# Shaping a minibinder against a DUF1493 family protein

A leucine at the start of a helix was the landmark of this site on the target, a DUF1493 family protein. Several segments of a 93-residue minibinder gathered around it. Nothing was assayed: all structures and binding effects here came from computation.

Target sequence: MSRISLATATPTTSLALVKFLHQRLGLSLSAAQGYLRRGAEGFFYSAKLFHNDHVQREQELRDILAFFNSAQVPLLIVETDPDEEWNGVAPEPLQDCTMPQEHLFNLLQAHEEGYQ

Starting binder sequence: GIEEEIAKAEEIIELAKKIAAGEADVDTYDRLFELLDFFYNNQVGEDHPELKALLDSIPDELMSAEEERKFMEELVKIMEQILADLKAEKAAQ

That leucine was target L15, touched by the binder's helix 2, helix 5 and the loop before helix 5. Helix 2 also ran along the target stretch from S28 to R37. Every replacement below was made in the binder, and each mutant was compared with its parent, the best design up to that point.

## Helix 2 and the target surface around L29

The first mutant carried F33P. The binder's phenylalanine had rested against target L15, V18, L29 and Q33. This variant was predicted to engage the target far less strongly than the parent did, and no reliable bound arrangement emerged. Proline probably did double harm, removing a broad nonpolar surface and disrupting the backbone hydrogen bonds of helix 2.

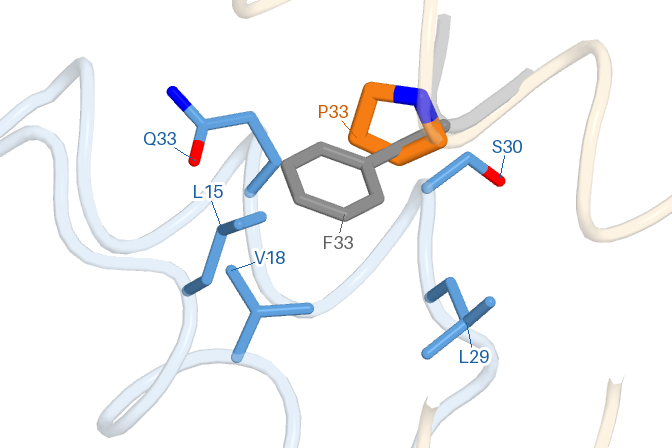
F33P near target L15, V18, L29 and Q33, with the old side chain gray, the new one orange and target residues blue, as in all the close-ups. Throughout, dashed lines are the polar contacts of just the one model drawn; a bond that most other predictions lack is treated as absent in the text.

E34P replaced the next residue, a glutamate that only grazed target S30. Its predicted affinity trailed the parent's. The proline did lie against S30, but that added contact presumably could not repay the strain of a proline within a helix.

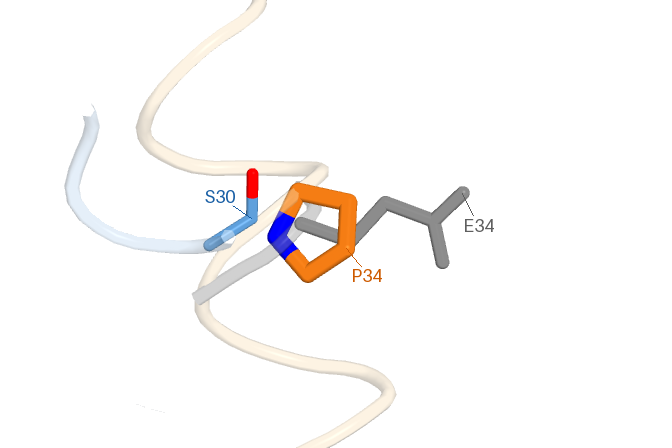
E34P beside target S30.

D37W and F71G came together. Binder D37 had touched target S28 and L29 and hydrogen-bonded to the S30 side chain and the backbone of L29 and S30, while F71, in helix 5, had leaned on target L15. Swapped into the parent, the pair severely impaired predicted binding, leaving no credible pose. Either replacement could have been responsible: tryptophan cannot mimic a small carboxylate, and glycine gives up both packing and helix stability.

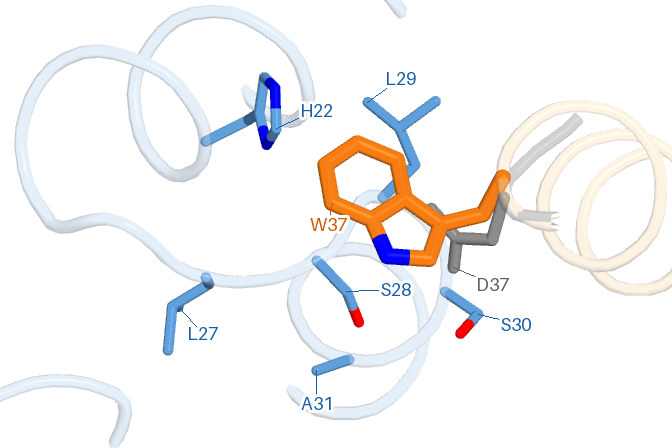
D37W, with the mutant laid onto the parent's pose, near target S28, L29, S30 and A31.

Another mutant combined D37Q, at the same hydrogen-bonding aspartate, with Y40L, whose tyrosine had lain against target H22. It was predicted to bind much less strongly than the parent. Q37 kept the bond to the target's L29 backbone but none to S30, and L40 touched L29 instead of H22. Elsewhere, binder D27 gained a salt bridge to target R37, and binder E68 left L15. The missing bonds to S30 were a plausible cause, though the two replacements could not be separated.

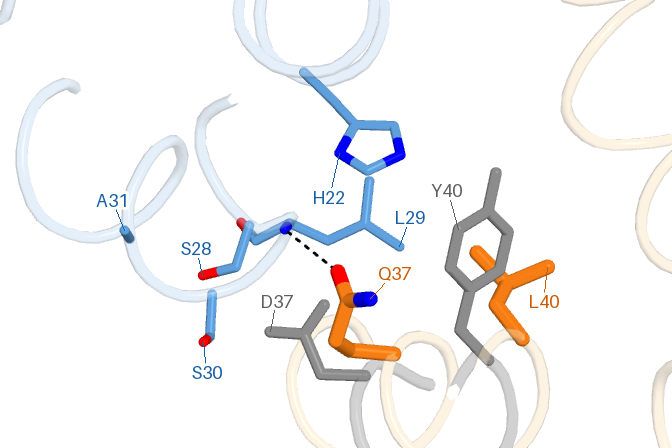
D37Q and Y40L with target H22, S28, L29 and S30.

## The binder loop near target A71

L62P altered a loop leucine that sat against target A71. The computed affinity exceeded the parent's, and this mutant became the new parent. P62 kept the A71 contact, and a salt bridge appeared some distance away, between binder D27 and target R37. Proline restricts the backbone, so here it may have held the loop in a shape suited to binding.

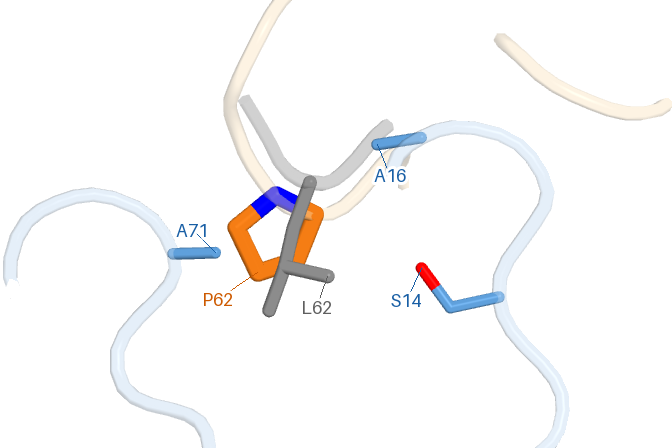
L62P near target S14, A16 and A71.

## Helix 2 from target R37 to S28

D30S removed an aspartate that had hydrogen-bonded to target Q33 and formed a salt bridge with target R37. The change sharply weakened predicted binding. The binder's serine hardly reached either partner. Although binder E34 moved against target S30, D37 lost its hydrogen bonds to that residue, and D60 lost its salt bridge to target K19. A short, neutral side chain apparently left the arginine without a key partner and let the wider interface shift.

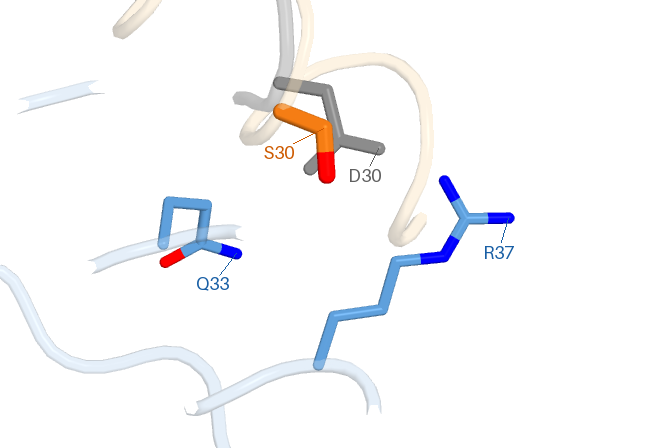
D30S facing target Q33 and R37.

F33M exchanged the ring that, in this parent, touched target L15, V18, L29, S30 and Q33. The variant was expected to engage the target about as strongly as the parent, which was retained. Methionine stayed against L29, S30 and Q33 but no longer reached L15 or V18. A flexible nonpolar chain seemed able to stand in for the aromatic ring.

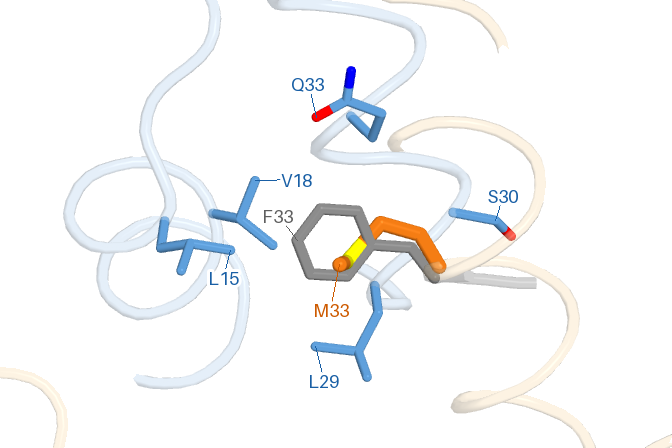
F33M among target L15, V18, L29, S30 and Q33.

V26A was paired with the loop replacement E61H. The valine had pressed on target R37, and the glutamate had only brushed target A16. The predicted affinity surpassed the parent's, so both replacements were carried forward. A26 still touched R37 and added a hydrogen bond to it through the binder's backbone, while H61 remained marginal. The smaller side chain may have let the arginine approach, but neither replacement was tried alone.

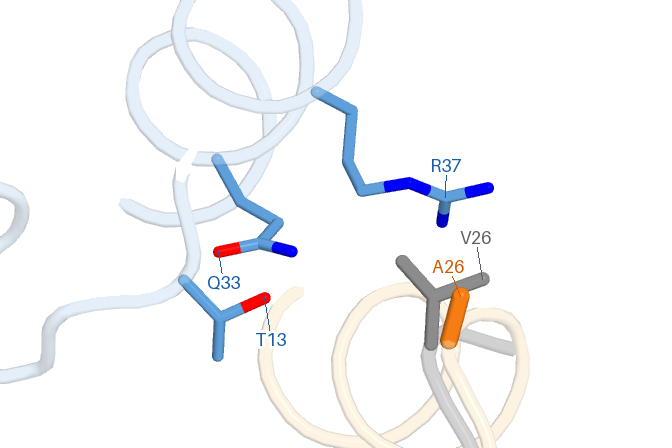
V26A near target T13, Q33 and R37.

D37S shortened the aspartate, which now hydrogen-bonded to target S28 and S30 and to the backbone of L29 and S30. In the model, this impaired binding. Serine made only glancing contact with those residues, though binder Y40 gained contact with L29. Target L29 and S30 begin a helix, where exposed backbone NH groups and a partial positive charge tend to welcome a carboxylate. Serine probably lacked the reach and charge to cap that helix end.

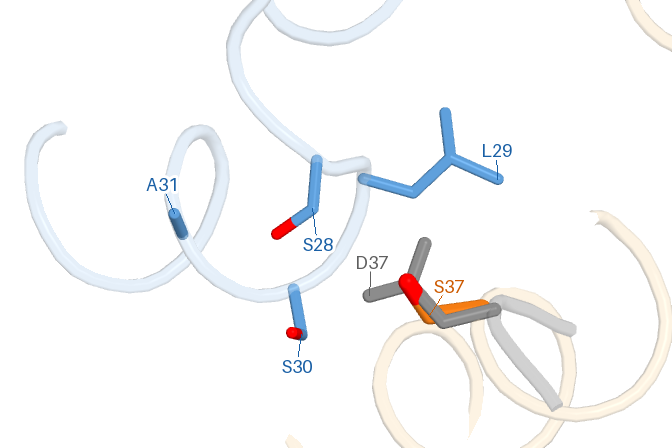
D37S beside target S28, L29, S30 and A31.

L36I changed a leucine that scarcely met target L29. Predicted binding stayed about level, and the parent was kept. Binder I36 and Y40 both settled against L29, but Y40 lost a hydrogen bond to target H22 and D37 lost its packing against S28. The gains and losses may have cancelled.

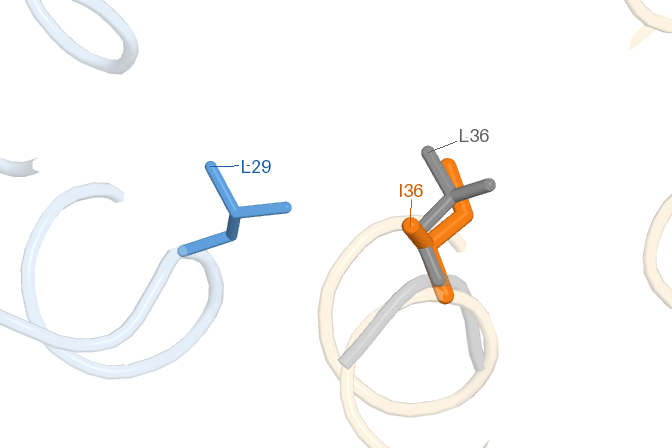
L36I next to target L29.

## The flanks at target T13, K19 and R37

Y29L and D60F were introduced together. Binder Y29 had rested on target T13, and D60 had formed a salt bridge with target K19 while touching F67. The computed affinity fell far below the parent's. The binder's new leucine only skimmed T13 and Q33, whereas F60 lay against target K19, F20 and F67. Lost tyrosine packing, a bulky ring in place of a charge, or both could have accounted for the drop.

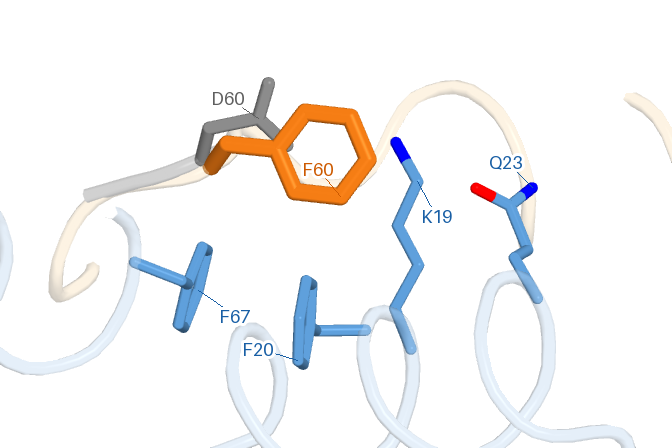
D60F with target K19, F20, Q23 and F67.

D27L replaced an aspartate that, in this parent, had only slight contact with target R37. The change left predicted binding essentially unaltered and was not adopted. The leucine found no lasting partner, and binder D37 lost its hydrogen bond to target S28. Position 27 appeared peripheral, despite its occasional salt bridge.

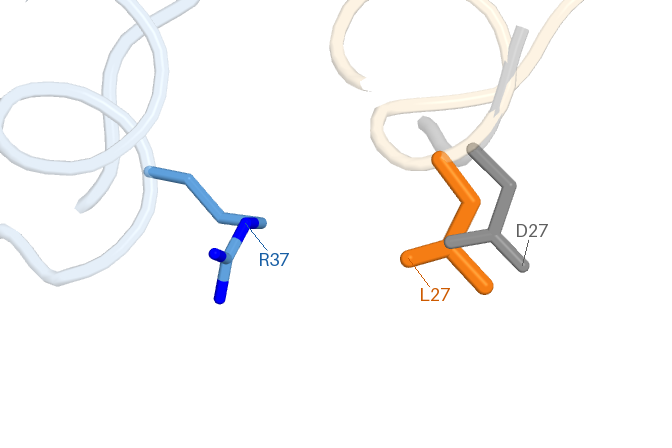
D27L near target R37.

D60E lengthened the acid that paired with target K19 and touched F67. This variant was modelled to bind about as strongly as the parent, which stayed in place. E60 kept F67 but lost the salt bridge, while binder Y29 and Y40 picked up target L15 and L29, respectively. The bridge therefore looked dispensable, at least with this compensation, and its loss alone was unlikely to explain the result of Y29L with D60F.

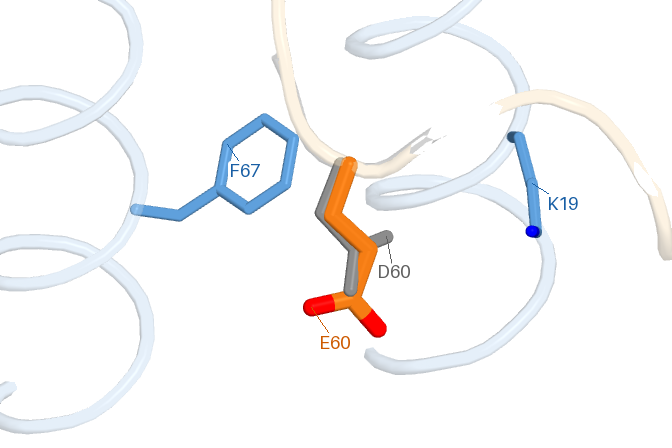
D60E with target K19 and F67.

## The nonpolar patch and the helix end beside it

F33W enlarged the ring that lay on target L15, V18, L29 and Q33. Its predicted affinity trailed the parent's. Tryptophan touched the same residues, and binder Y40 gained L29, so the contacts did not explain the decline. Since methionine had been tolerated, the larger rigid ring may simply have fitted less comfortably.

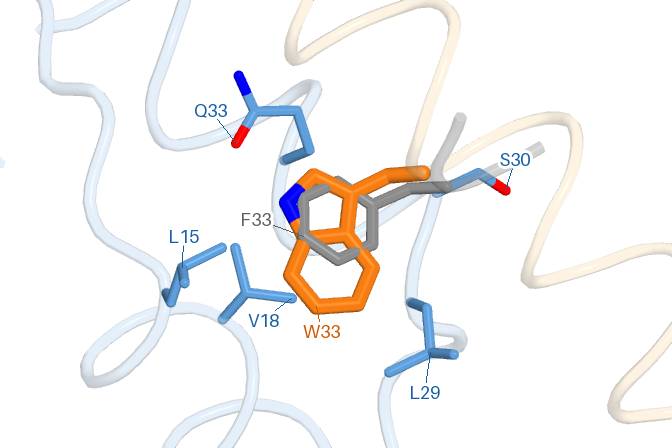
F33W among target L15, V18, L29, S30 and Q33.

F33R was combined with I58Q. Besides the phenylalanine on that patch, this replaced a loop isoleucine that had packed against target L15, A16 and K19 and hydrogen-bonded to K19 through its own backbone. Together they greatly impaired predicted binding, and the model found no dependable complex. Both put polar groups where nonpolar side chains had covered L15, which was probably costly, but the share of each remained unknown.

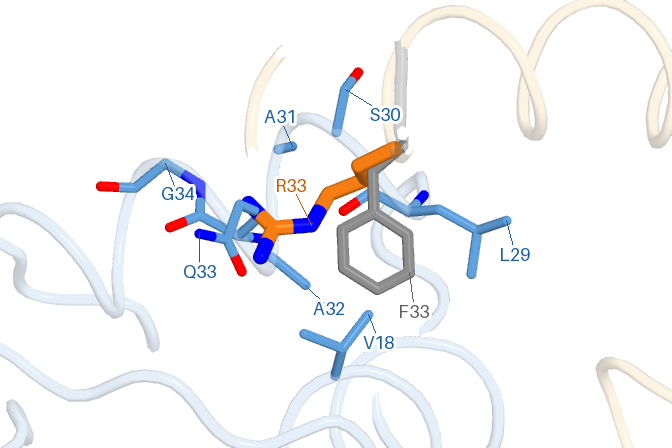
F33R, with the mutant laid onto the parent's pose, near target V18, L29, S30 and Q33.

D37E kept the charge of the aspartate that bonded to target S28, S30 and the backbone of L29 and S30. The variant was predicted to engage the target less strongly than the parent. Glutamate preserved the bonds to S28 and S30 but lost the one to the L29 backbone, along with the close packing on all three residues. Binder Y40 again gained L29. Charge alone seemed insufficient, because the extra methylene probably misplaced the carboxylate.

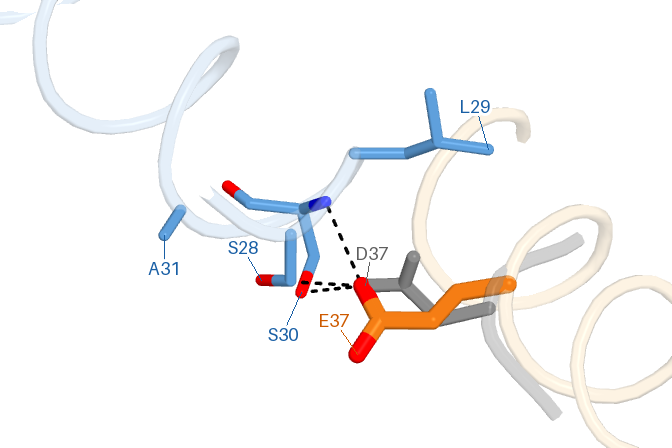
D37E beside target S28, L29, S30 and A31.

L36M replaced the leucine at the fringe of target L29. The expected affinity roughly equalled that of the parent, which was kept. Methionine was just as loosely engaged, suggesting, as isoleucine had, that this position accepted various nonpolar shapes.

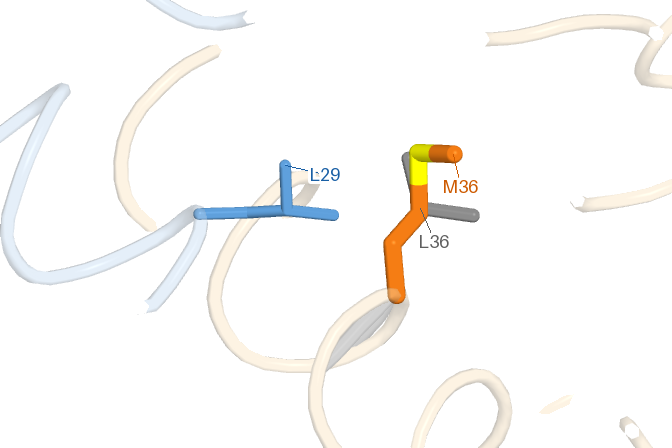
L36M next to target L29.

D27F and F33Y changed the aspartate that grazed target R37 and the ring on target L15, V18, L29 and Q33. Swapped into the parent, they reduced predicted binding. F27 made no stable contact, and Y33 kept the old partners and added target S30. Because leucine at 27 had been neutral, the tyrosine hydroxyl, which is costly to bury, was the likelier cause, though it was not tested alone.

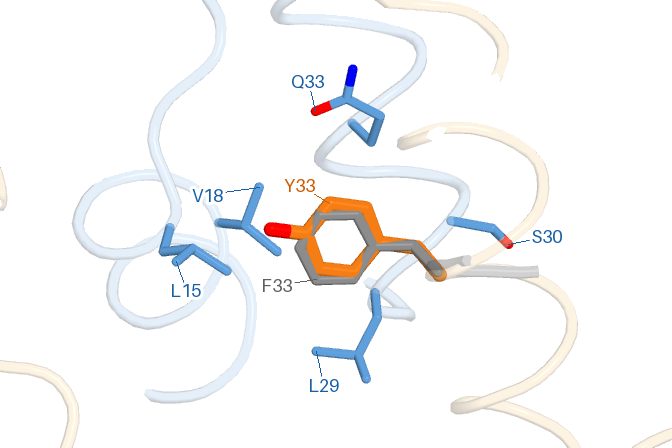
F33Y among target L15, V18, L29, S30 and Q33.

## The binder loop beside target L15

M63E replaced a loop methionine that had leaned on target L15. The variant was predicted to engage the target more strongly than the parent and took its place. E63 still touched L15, and it also lay against target S14 and hydrogen-bonded to that serine and to the backbone of L15 and A16. Those two residues begin a helix, so the glutamate probably capped it much as binder D37 capped the other.

Binder L36 and Y40 also gained contact with target L29. The predicted improvement came despite losing the Y40 hydrogen bond to target H22, the D56 backbone bond to target K19 and the D60 contact with target F67.

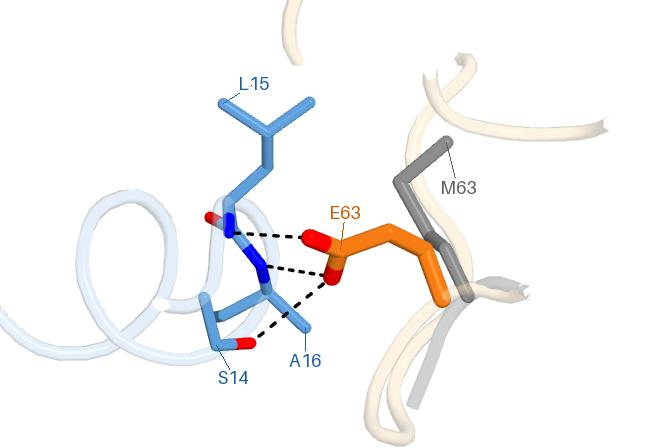
M63E with target S14, L15 and A16.

## What the target wanted from a binder

That last mutant was the best design overall. It carried V26A, E61H, L62P and M63E, and was predicted to bind far better than the starting design, with a confidently modelled interface.

Final binder sequence: GIEEEIAKAEEIIELAKKIAAGEADADTYDRLFELLDFFYNNQVGEDHPELKALLDSIPDHPESAEEERKFMEELVKIMEQILADLKAEKAAQ

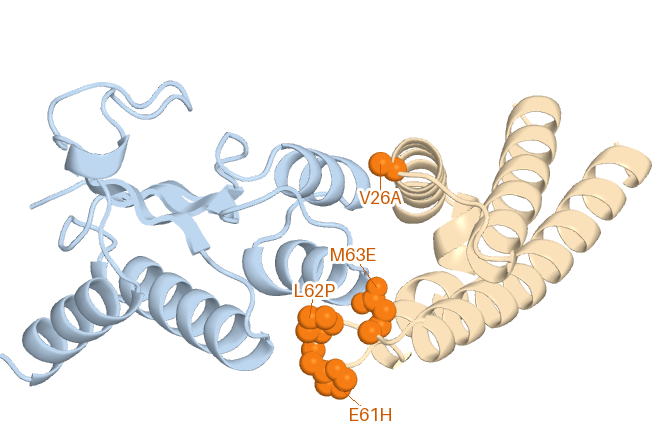
The final complex, with the target pale blue, the binder pale orange and side chains that differ from the start as orange spheres.

The predictions favored well-placed carboxylates on the binder: glutamate at 63 for the helix end at target L15 and A16, aspartate at 37 for the one at L29 and S30, and aspartate at 30 for target Q33 and R37. Among these, binder position 33 needed a moderately sized nonpolar side chain, phenylalanine or methionine. Binder I58, F71 and Y29 packed around target L15 and T13, and Y40 against H22 and L29. They seemed worth keeping, although each was changed only alongside another residue.

The predictions also favored proline at binder loop position 62, and alanine at 26 together with histidine at 61. Positions 27 and 36 were tolerant, and 60 accepted either acid. The choices to avoid were proline within helix 2, tryptophan and probably polar groups at 33, loss of the acid at 30, and any of the tested substitutes for aspartate at 37.